The target is a DNA alkylation repair protein from Micrococcaceae, possibly just one domain of it. The site is a mostly helical surface near its N-terminus.

Target sequence: MTGEFAIRRLLAADLDRALAVVRTWTAHPDEHVRRLASEGTRPYLPWAVRVPALRARPAATIPLLDALYRDPHEYVRRSVANHLNDLARHAPDAVLETAAGWLAEPDANTAWVVRHGLRTLVKKANPGALALELQINGIRSGHTEFMVEAET

The starting design is a 68-residue minibinder: SEELKKWGEKFKKALDKDPEEGQKVFEEFMDYLEKKGKKKMTKEELELLEKMVIKLVKKEPKIEKKNQ

Predicted starting complex, target first:
């Protein structure tokens, strides 16, 4: 009964055009609209209208997540992390590539977003996910700060 | 178009009464578009749908968490 139900109907009707519209929402000033861009396009919402085309094209929403992973609001970042985790079911390699890219361009919240987004792959002992977890531990110890200053 | 203006007015009137009434008009409009057969949505139809979704999100009650 929310904007999530409404956007799911639109995605089901014409996925590519709906995603193009939703892409413009990633820059919207209202955090509820930005969150909807991520939350409404999740492939696995338990009680929402199904959108089979999202499951068939698991990487189609990655550009939305790329735009939002450094969002200033935790409300948005939590949806991004959960969305990334959803993608692990059908696109584990795309998830790993995406997470690695975010860790190359991080902010103070990015380690949490990646750790939360990889939780299913980590629980399954996916080797790429475990390697990224080790990289995250280096960032938390200040390792990344030292390396950046040494290179400048 | 004149038909899209009618849908927009019906939606705005319903939304002003109650967010759930607005949601119902949105669903009715989607049903109408699906009955048009296999035609793709026009740019105007898509723009109206976008406005409806954004207004539904903005009018949705924000329930305060009690653990604040």
């Amino acid at each position: 009964m929310t904007g999530e139900f409404a956007i799911r109907r639109l995605l089901a009707a014409d996925l590519d055009r709906a995603l193009a519209v939703v892409r413009t929402w990633t820059a919207h000033p209202d955090e509820h609209v930005r969150r909807l861009a991520s939350e409404g396009t999740r492939p696995y919402l338990p009680w929402a209208v199904r959108v089979p085309a999202l499951r068939a094209r698991p990487a189609a929403t990655i550009p939305l997540l790329d735009a939002l992973y450094r969002d200033p609001h935790e409300y948005v970042r939590r949806s991004v992390a959960n969305h990334l985790n959803d993608l692990a079911r059908h696109a584990p390699d795309a998830v790993l590539e995406t997470a690695a890219g975010w860790l190359a361009e991080p902010d103070a919240n990015t380690a949490w977003v990646v750790r939360h987004g990889l939780r299913t792959l980590v629980k399954k002992a996916n080797p790429g996910a475990l390697a990224l977890e080790l990289q995250i531990n280096g960032i938390r110890s200040g390792h990344t700060e030292f390396m950046v200053e040494a290179e400048t | 178009s004149e038909e899209l203006k009618k849908w927009g007015e019906k939606f705005k009137k319903a939304l002003d009464k109650d967010p759930e009434e607005g949601q119902k008009v949105f669903e009715e409009f989607m049903d109408y578009l699906e009955k048009k057969g296999k035609k793709k949505m026009t740019k105007e139809e898509l723009e109206l749908l976008e406005k409806m979704v954004i207004k539904l999100v903005k009018k949705e009650p924000k329930i305060e968490k009690k653990n604040q």

Binder helix 2 faces target A6 and R9, while helix 3 and the loop before it run across target L10, R17, V21, W25, H32, V33 and L36. Every structure and binding outcome here is computed rather than measured. Each variant is built on the running best and compared with it.

For predicted binding, M30F in helix 2 is harmful. The methionine packs against target R9, and the phenylalanine reaches L10 and A13 as well. The added contacts don't explain the loss, though a rigid ring may fit less comfortably than a flexible chain.

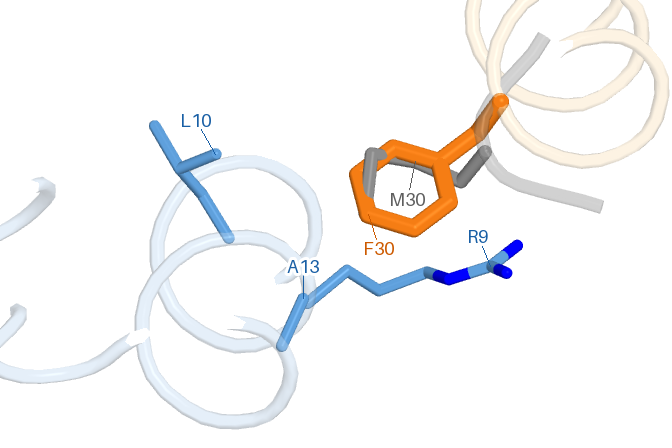
M30F beside target R9, L10 and A13, with the old side chain gray, the new one orange and target residues blue. Dashes in these pictures mark polar contacts in a single prediction; the text goes by what most predictions agree on, which may be fewer bonds.

With V53I in helix 3, the binder's modelled hold tightens. Valine touches target A6 and W25, and isoleucine adds I7 and L10, although binder L49 loses touch with target L10. The extra carbon probably fills this hydrophobic patch better. The swap joins the running best.

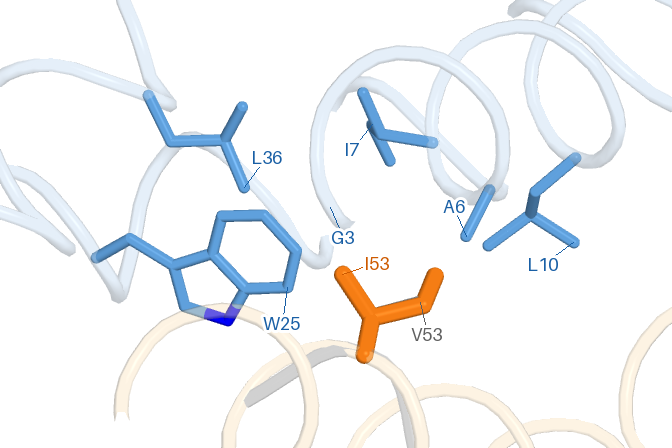
V53I among target A6, I7, L10 and W25.

The effect of E27I on predicted binding is neutral. Helix 2 gives up a salt bridge to target R9, while the isoleucine and binder Q23 both pick up target F5. The new packing may offset the lost charge pair. The running best keeps E27.

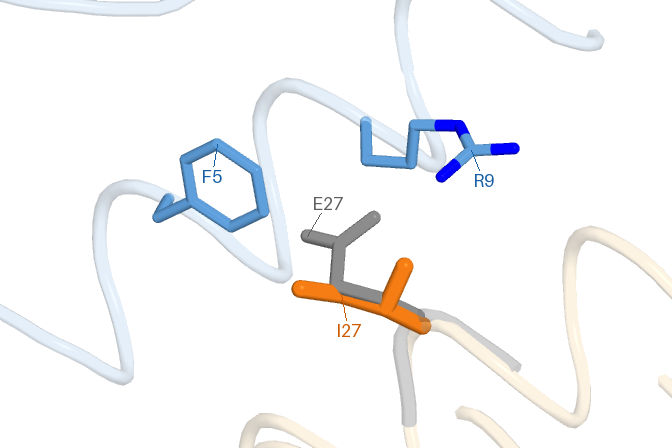
E27I with target F5 and R9.

E50R in helix 3 is very harmful to computed binding. The glutamate lies against target V21 and W25 and hydrogen-bonds to the latter. With arginine, the binder has no reliable placement at all, perhaps because a long, positive side chain suits that largely nonpolar spot poorly.

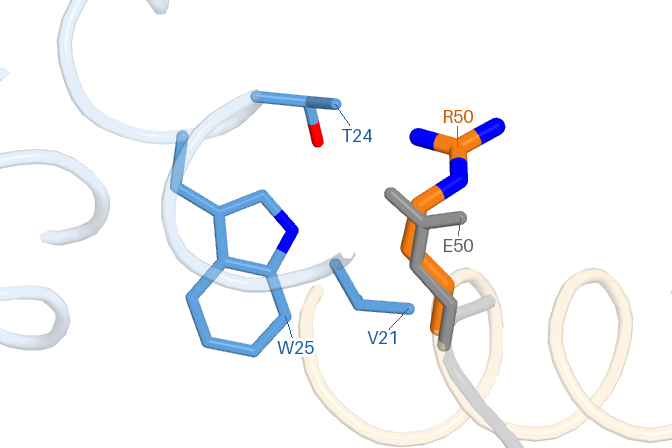
E50R near target V21, T24 and W25.

With Q23F and E50A together, the predicted hold tightens. In helix 2, Q23 touches only target T2, whereas the phenylalanine also covers F5 and A6. A50 loses the hydrogen bond and only grazes target V21 and W25, and binder L49 regains target L10. Burying the ring is a plausible gain, but neither swap is tested alone. Both carry forward.

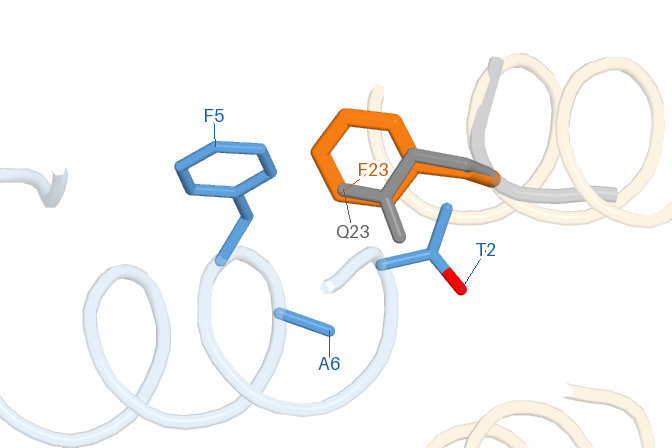
Q23F with target T2, F5 and A6.

The effect of E34Q on modelled binding is neutral. The salt bridge from this helix 2 position to target R9 becomes a hydrogen bond, which seems sufficient while binder E27 and D31 still supply negative charge. The swap is not kept.

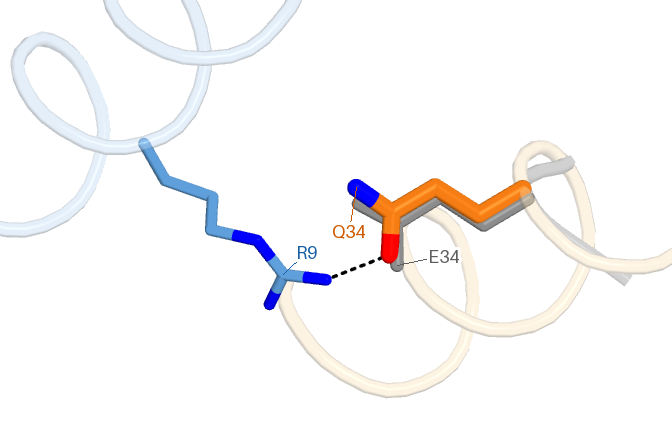
E34Q beside target R9.

For predicted binding, E27W with L49Q is severely harmful. The glutamate paired with target R9 and the helix 3 leucine rested on target L10, but the variant finds no convincing pose. Since E27I is tolerated, the lost salt bridge alone is an unlikely cause. Tryptophan's bulk or a polar group against target L10 could be responsible.

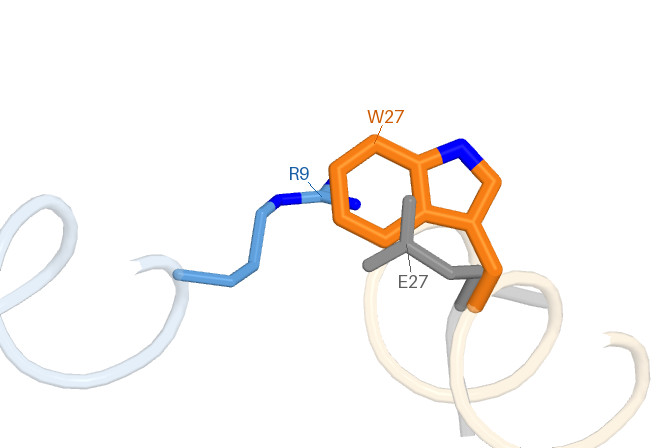
E27W near target R9, with the variant laid onto the earlier design's pose.

With K58I in helix 3, the computed hold is essentially unchanged. Lysine lies against target D30, and isoleucine contacts V33 instead. It looks like an even trade between a charged neighbor and a nonpolar one, and K58 stays.

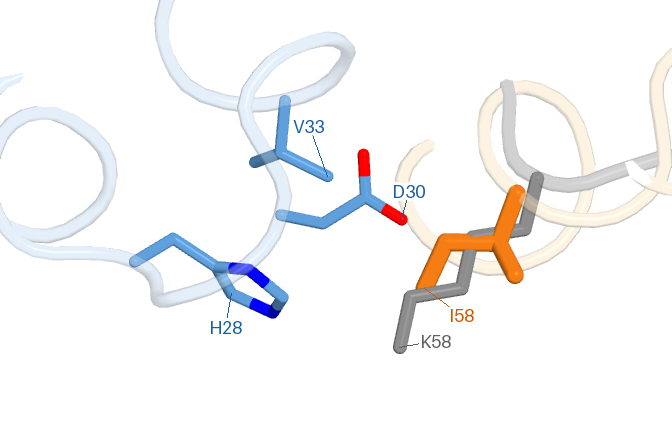
K58I with target H28, D30 and V33.

The effect of F26I plus M30N on predicted binding is strongly detrimental. In the running best, F26 covers target A6 and R9, and M30 also leans on R9. After the swaps, no dependable complex emerges. Both side chains shrink and one turns polar, which probably strips packing from helix 2, though their shares can't be separated.

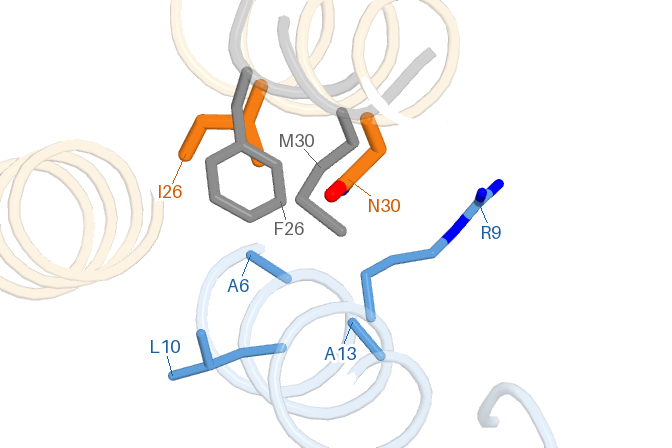
F26I and M30N with target A6, R9, L10 and A13.

M30K with E34N is very harmful to modelled binding. Both original residues engage target R9, one by packing and one by a salt bridge, and the variant cannot be docked with confidence. Adding a positive charge beside an arginine while removing a negative one is likely unfavorable. E34Q suggests that the acid is dispensable, but asparagine is shorter, so either swap may contribute.

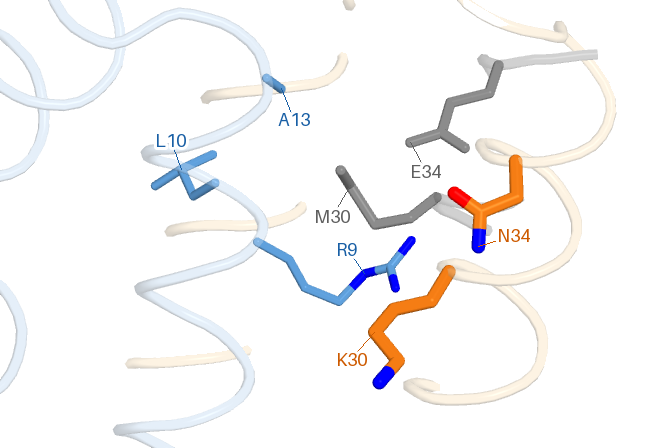
M30K and E34N with target R9, L10 and A13.

With E60D in helix 3, the predicted hold stays about the same. Glutamate hydrogen-bonds to the backbone of target M1, T2 and G3 and touches M1, while the shorter aspartate keeps only the touch. Those bonds to a presumably mobile terminus seem to be worth little. The running best retains E60.

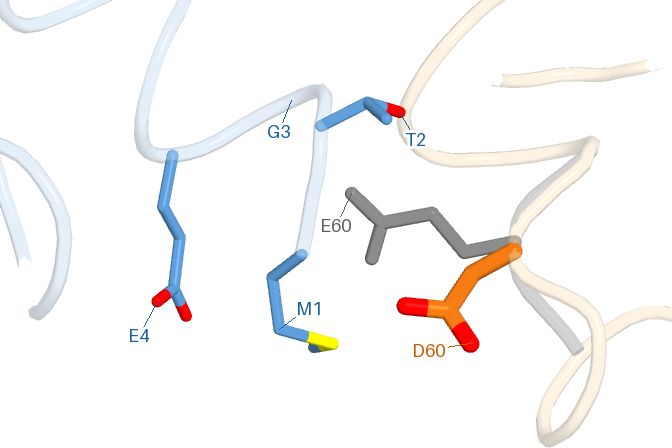
E60D beside target M1, T2, G3 and E4.

The effect of M41D on computed binding is strongly detrimental. This loop methionine packs on target L10, and its backbone hydrogen-bonds to target R17. Aspartate instead lies against R17 and forms a salt bridge. Binder L46, L49 and I53 all lose target L10 too, although binder M30 gains it and V57 gains target G3. The charge pair apparently cannot repay the disrupted hydrophobic cluster.

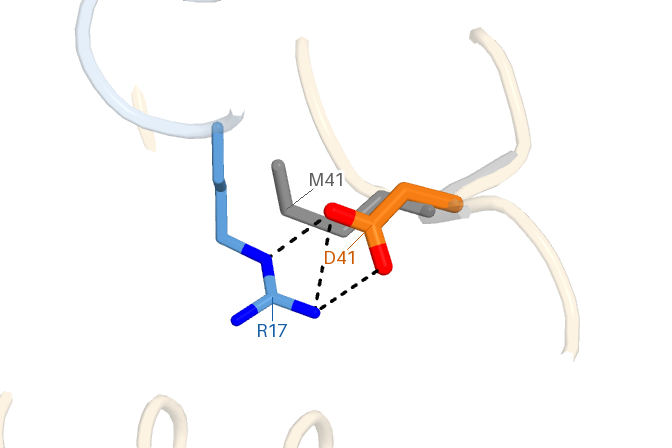
M41D with target R17, the old binder laid onto the new pose.

For predicted binding, K65W is inconsequential. This lysine, late in helix 3, touches target Y75, whereas the tryptophan makes no lasting contact. That suggests a peripheral position, and the swap is dropped.

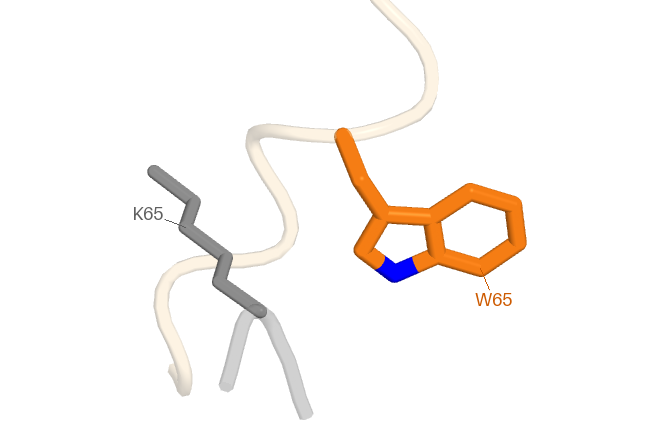
K65W, the old binder laid onto the new pose, with no target residue close enough to draw.

With L46K and I54V, both in helix 3, the modelled hold loosens sharply. L46 sits among target L10, R17 and V21, and I54 against target W25 and V33. The variant has no trustworthy pose. Lysine would bring a charge into nonpolar packing next to an arginine, and valine would leave less to cover the tryptophan, so either could matter.

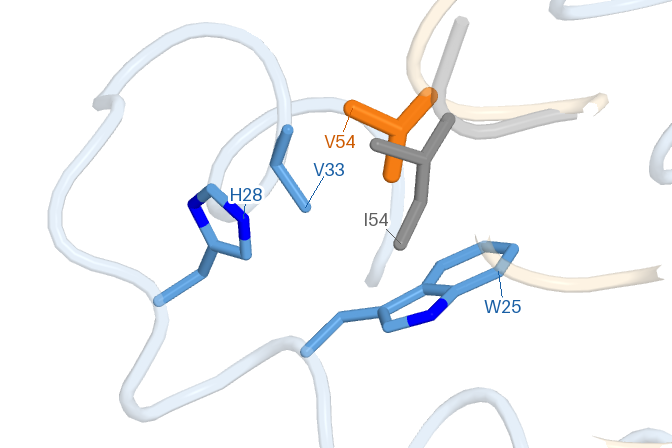
I54V with target W25, H28 and V33.

The effect of K65M on predicted binding is neutral. Methionine keeps the lysine's contact with target Y75 and adds E31 and H32. As with tryptophan, what happens at this edge seems to count for little, so K65 remains.

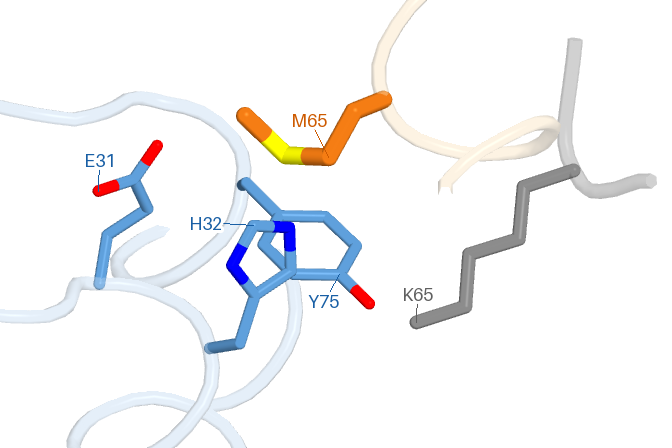
K65M with target E31, H32 and Y75, the old binder laid onto the new pose.

M41Y with I53W is severely harmful to computed binding. M41 contacts target L10 and R17, and I53 nestles among target A6, I7, L10 and W25. With both aromatics in place, the binder settles nowhere convincingly. Overcrowding is a reasonable guess, but it can't be pinned on one ring.

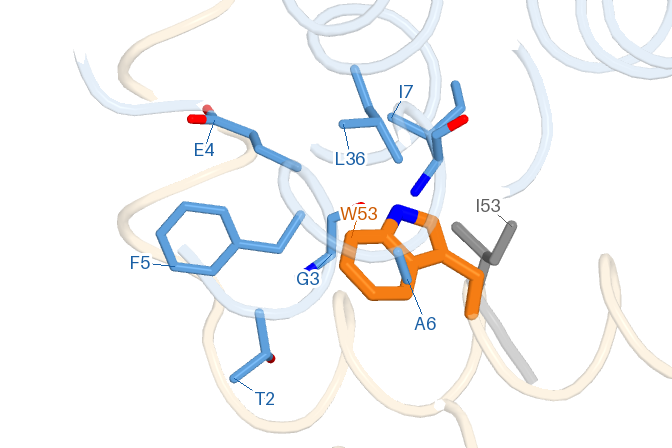
I53W near target G3, A6, I7 and L36, with the variant laid onto the earlier design's pose.

With P61A in helix 3, the predicted hold tightens. Proline has no persistent target contact, while alanine packs against target H32. Binder K58 also gains target V33, and binder E60 packs on target T2. Alanine restores a backbone NH and favors helix, so it may help this stretch lie against the target. The swap is kept.

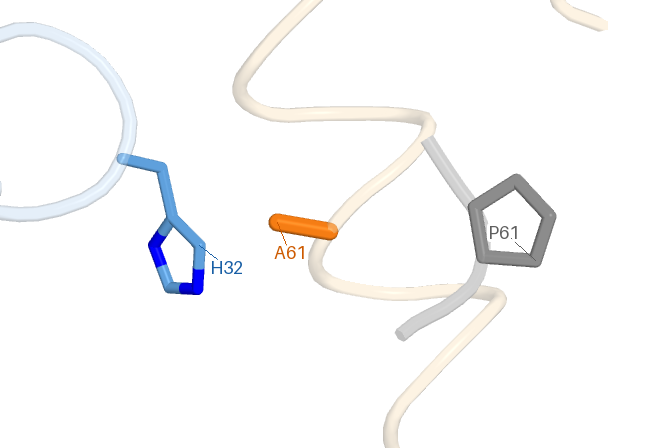
P61A beside target H32, the old binder laid onto the new pose.

That variant is the overall best. It carries Q23F, E50A, V53I and P61A, and is predicted to bind far better than the start, with a confidently modelled interface.

Final sequence: SEELKKWGEKFKKALDKDPEEGFKVFEEFMDYLEKKGKKKMTKEELELLAKMIIKLVKKEAKIEKKNQ

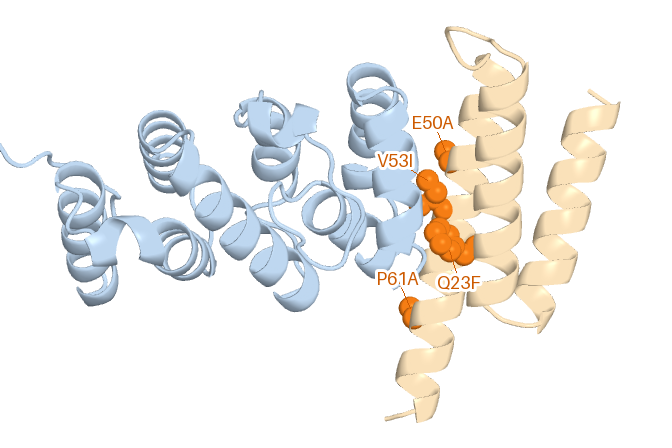
The final complex, target pale blue and binder pale orange, with side chains that differ from the start as orange spheres.

So what does this target want? The predictions favor medium-sized hydrophobic side chains over target A6, I7, L10, V21 and W25. The clearest cases are binder I53 and M41, with L46, L49 and I54 supported only by paired swaps. On helix 2, they favor methionine at binder position 30 beside target R9, and the best design has phenylalanines at 23 and 26 over target A6. Acids surround target R9, though binder E27 or E34 can individually be replaced at little predicted cost. Alanine is favored over proline at binder position 61, next to target H32, and works at 50 in the company of F23. Binder positions 58, 60 and 65 tolerate the swaps tried.

The predictions argue against arginine at binder position 50, aspartate at 41 and phenylalanine at 30. Less certainly, they also disfavor polar or charged residues at 30, 46 and 49, smaller ones at 26 and 54, and large aromatics at 27, 41 and 53.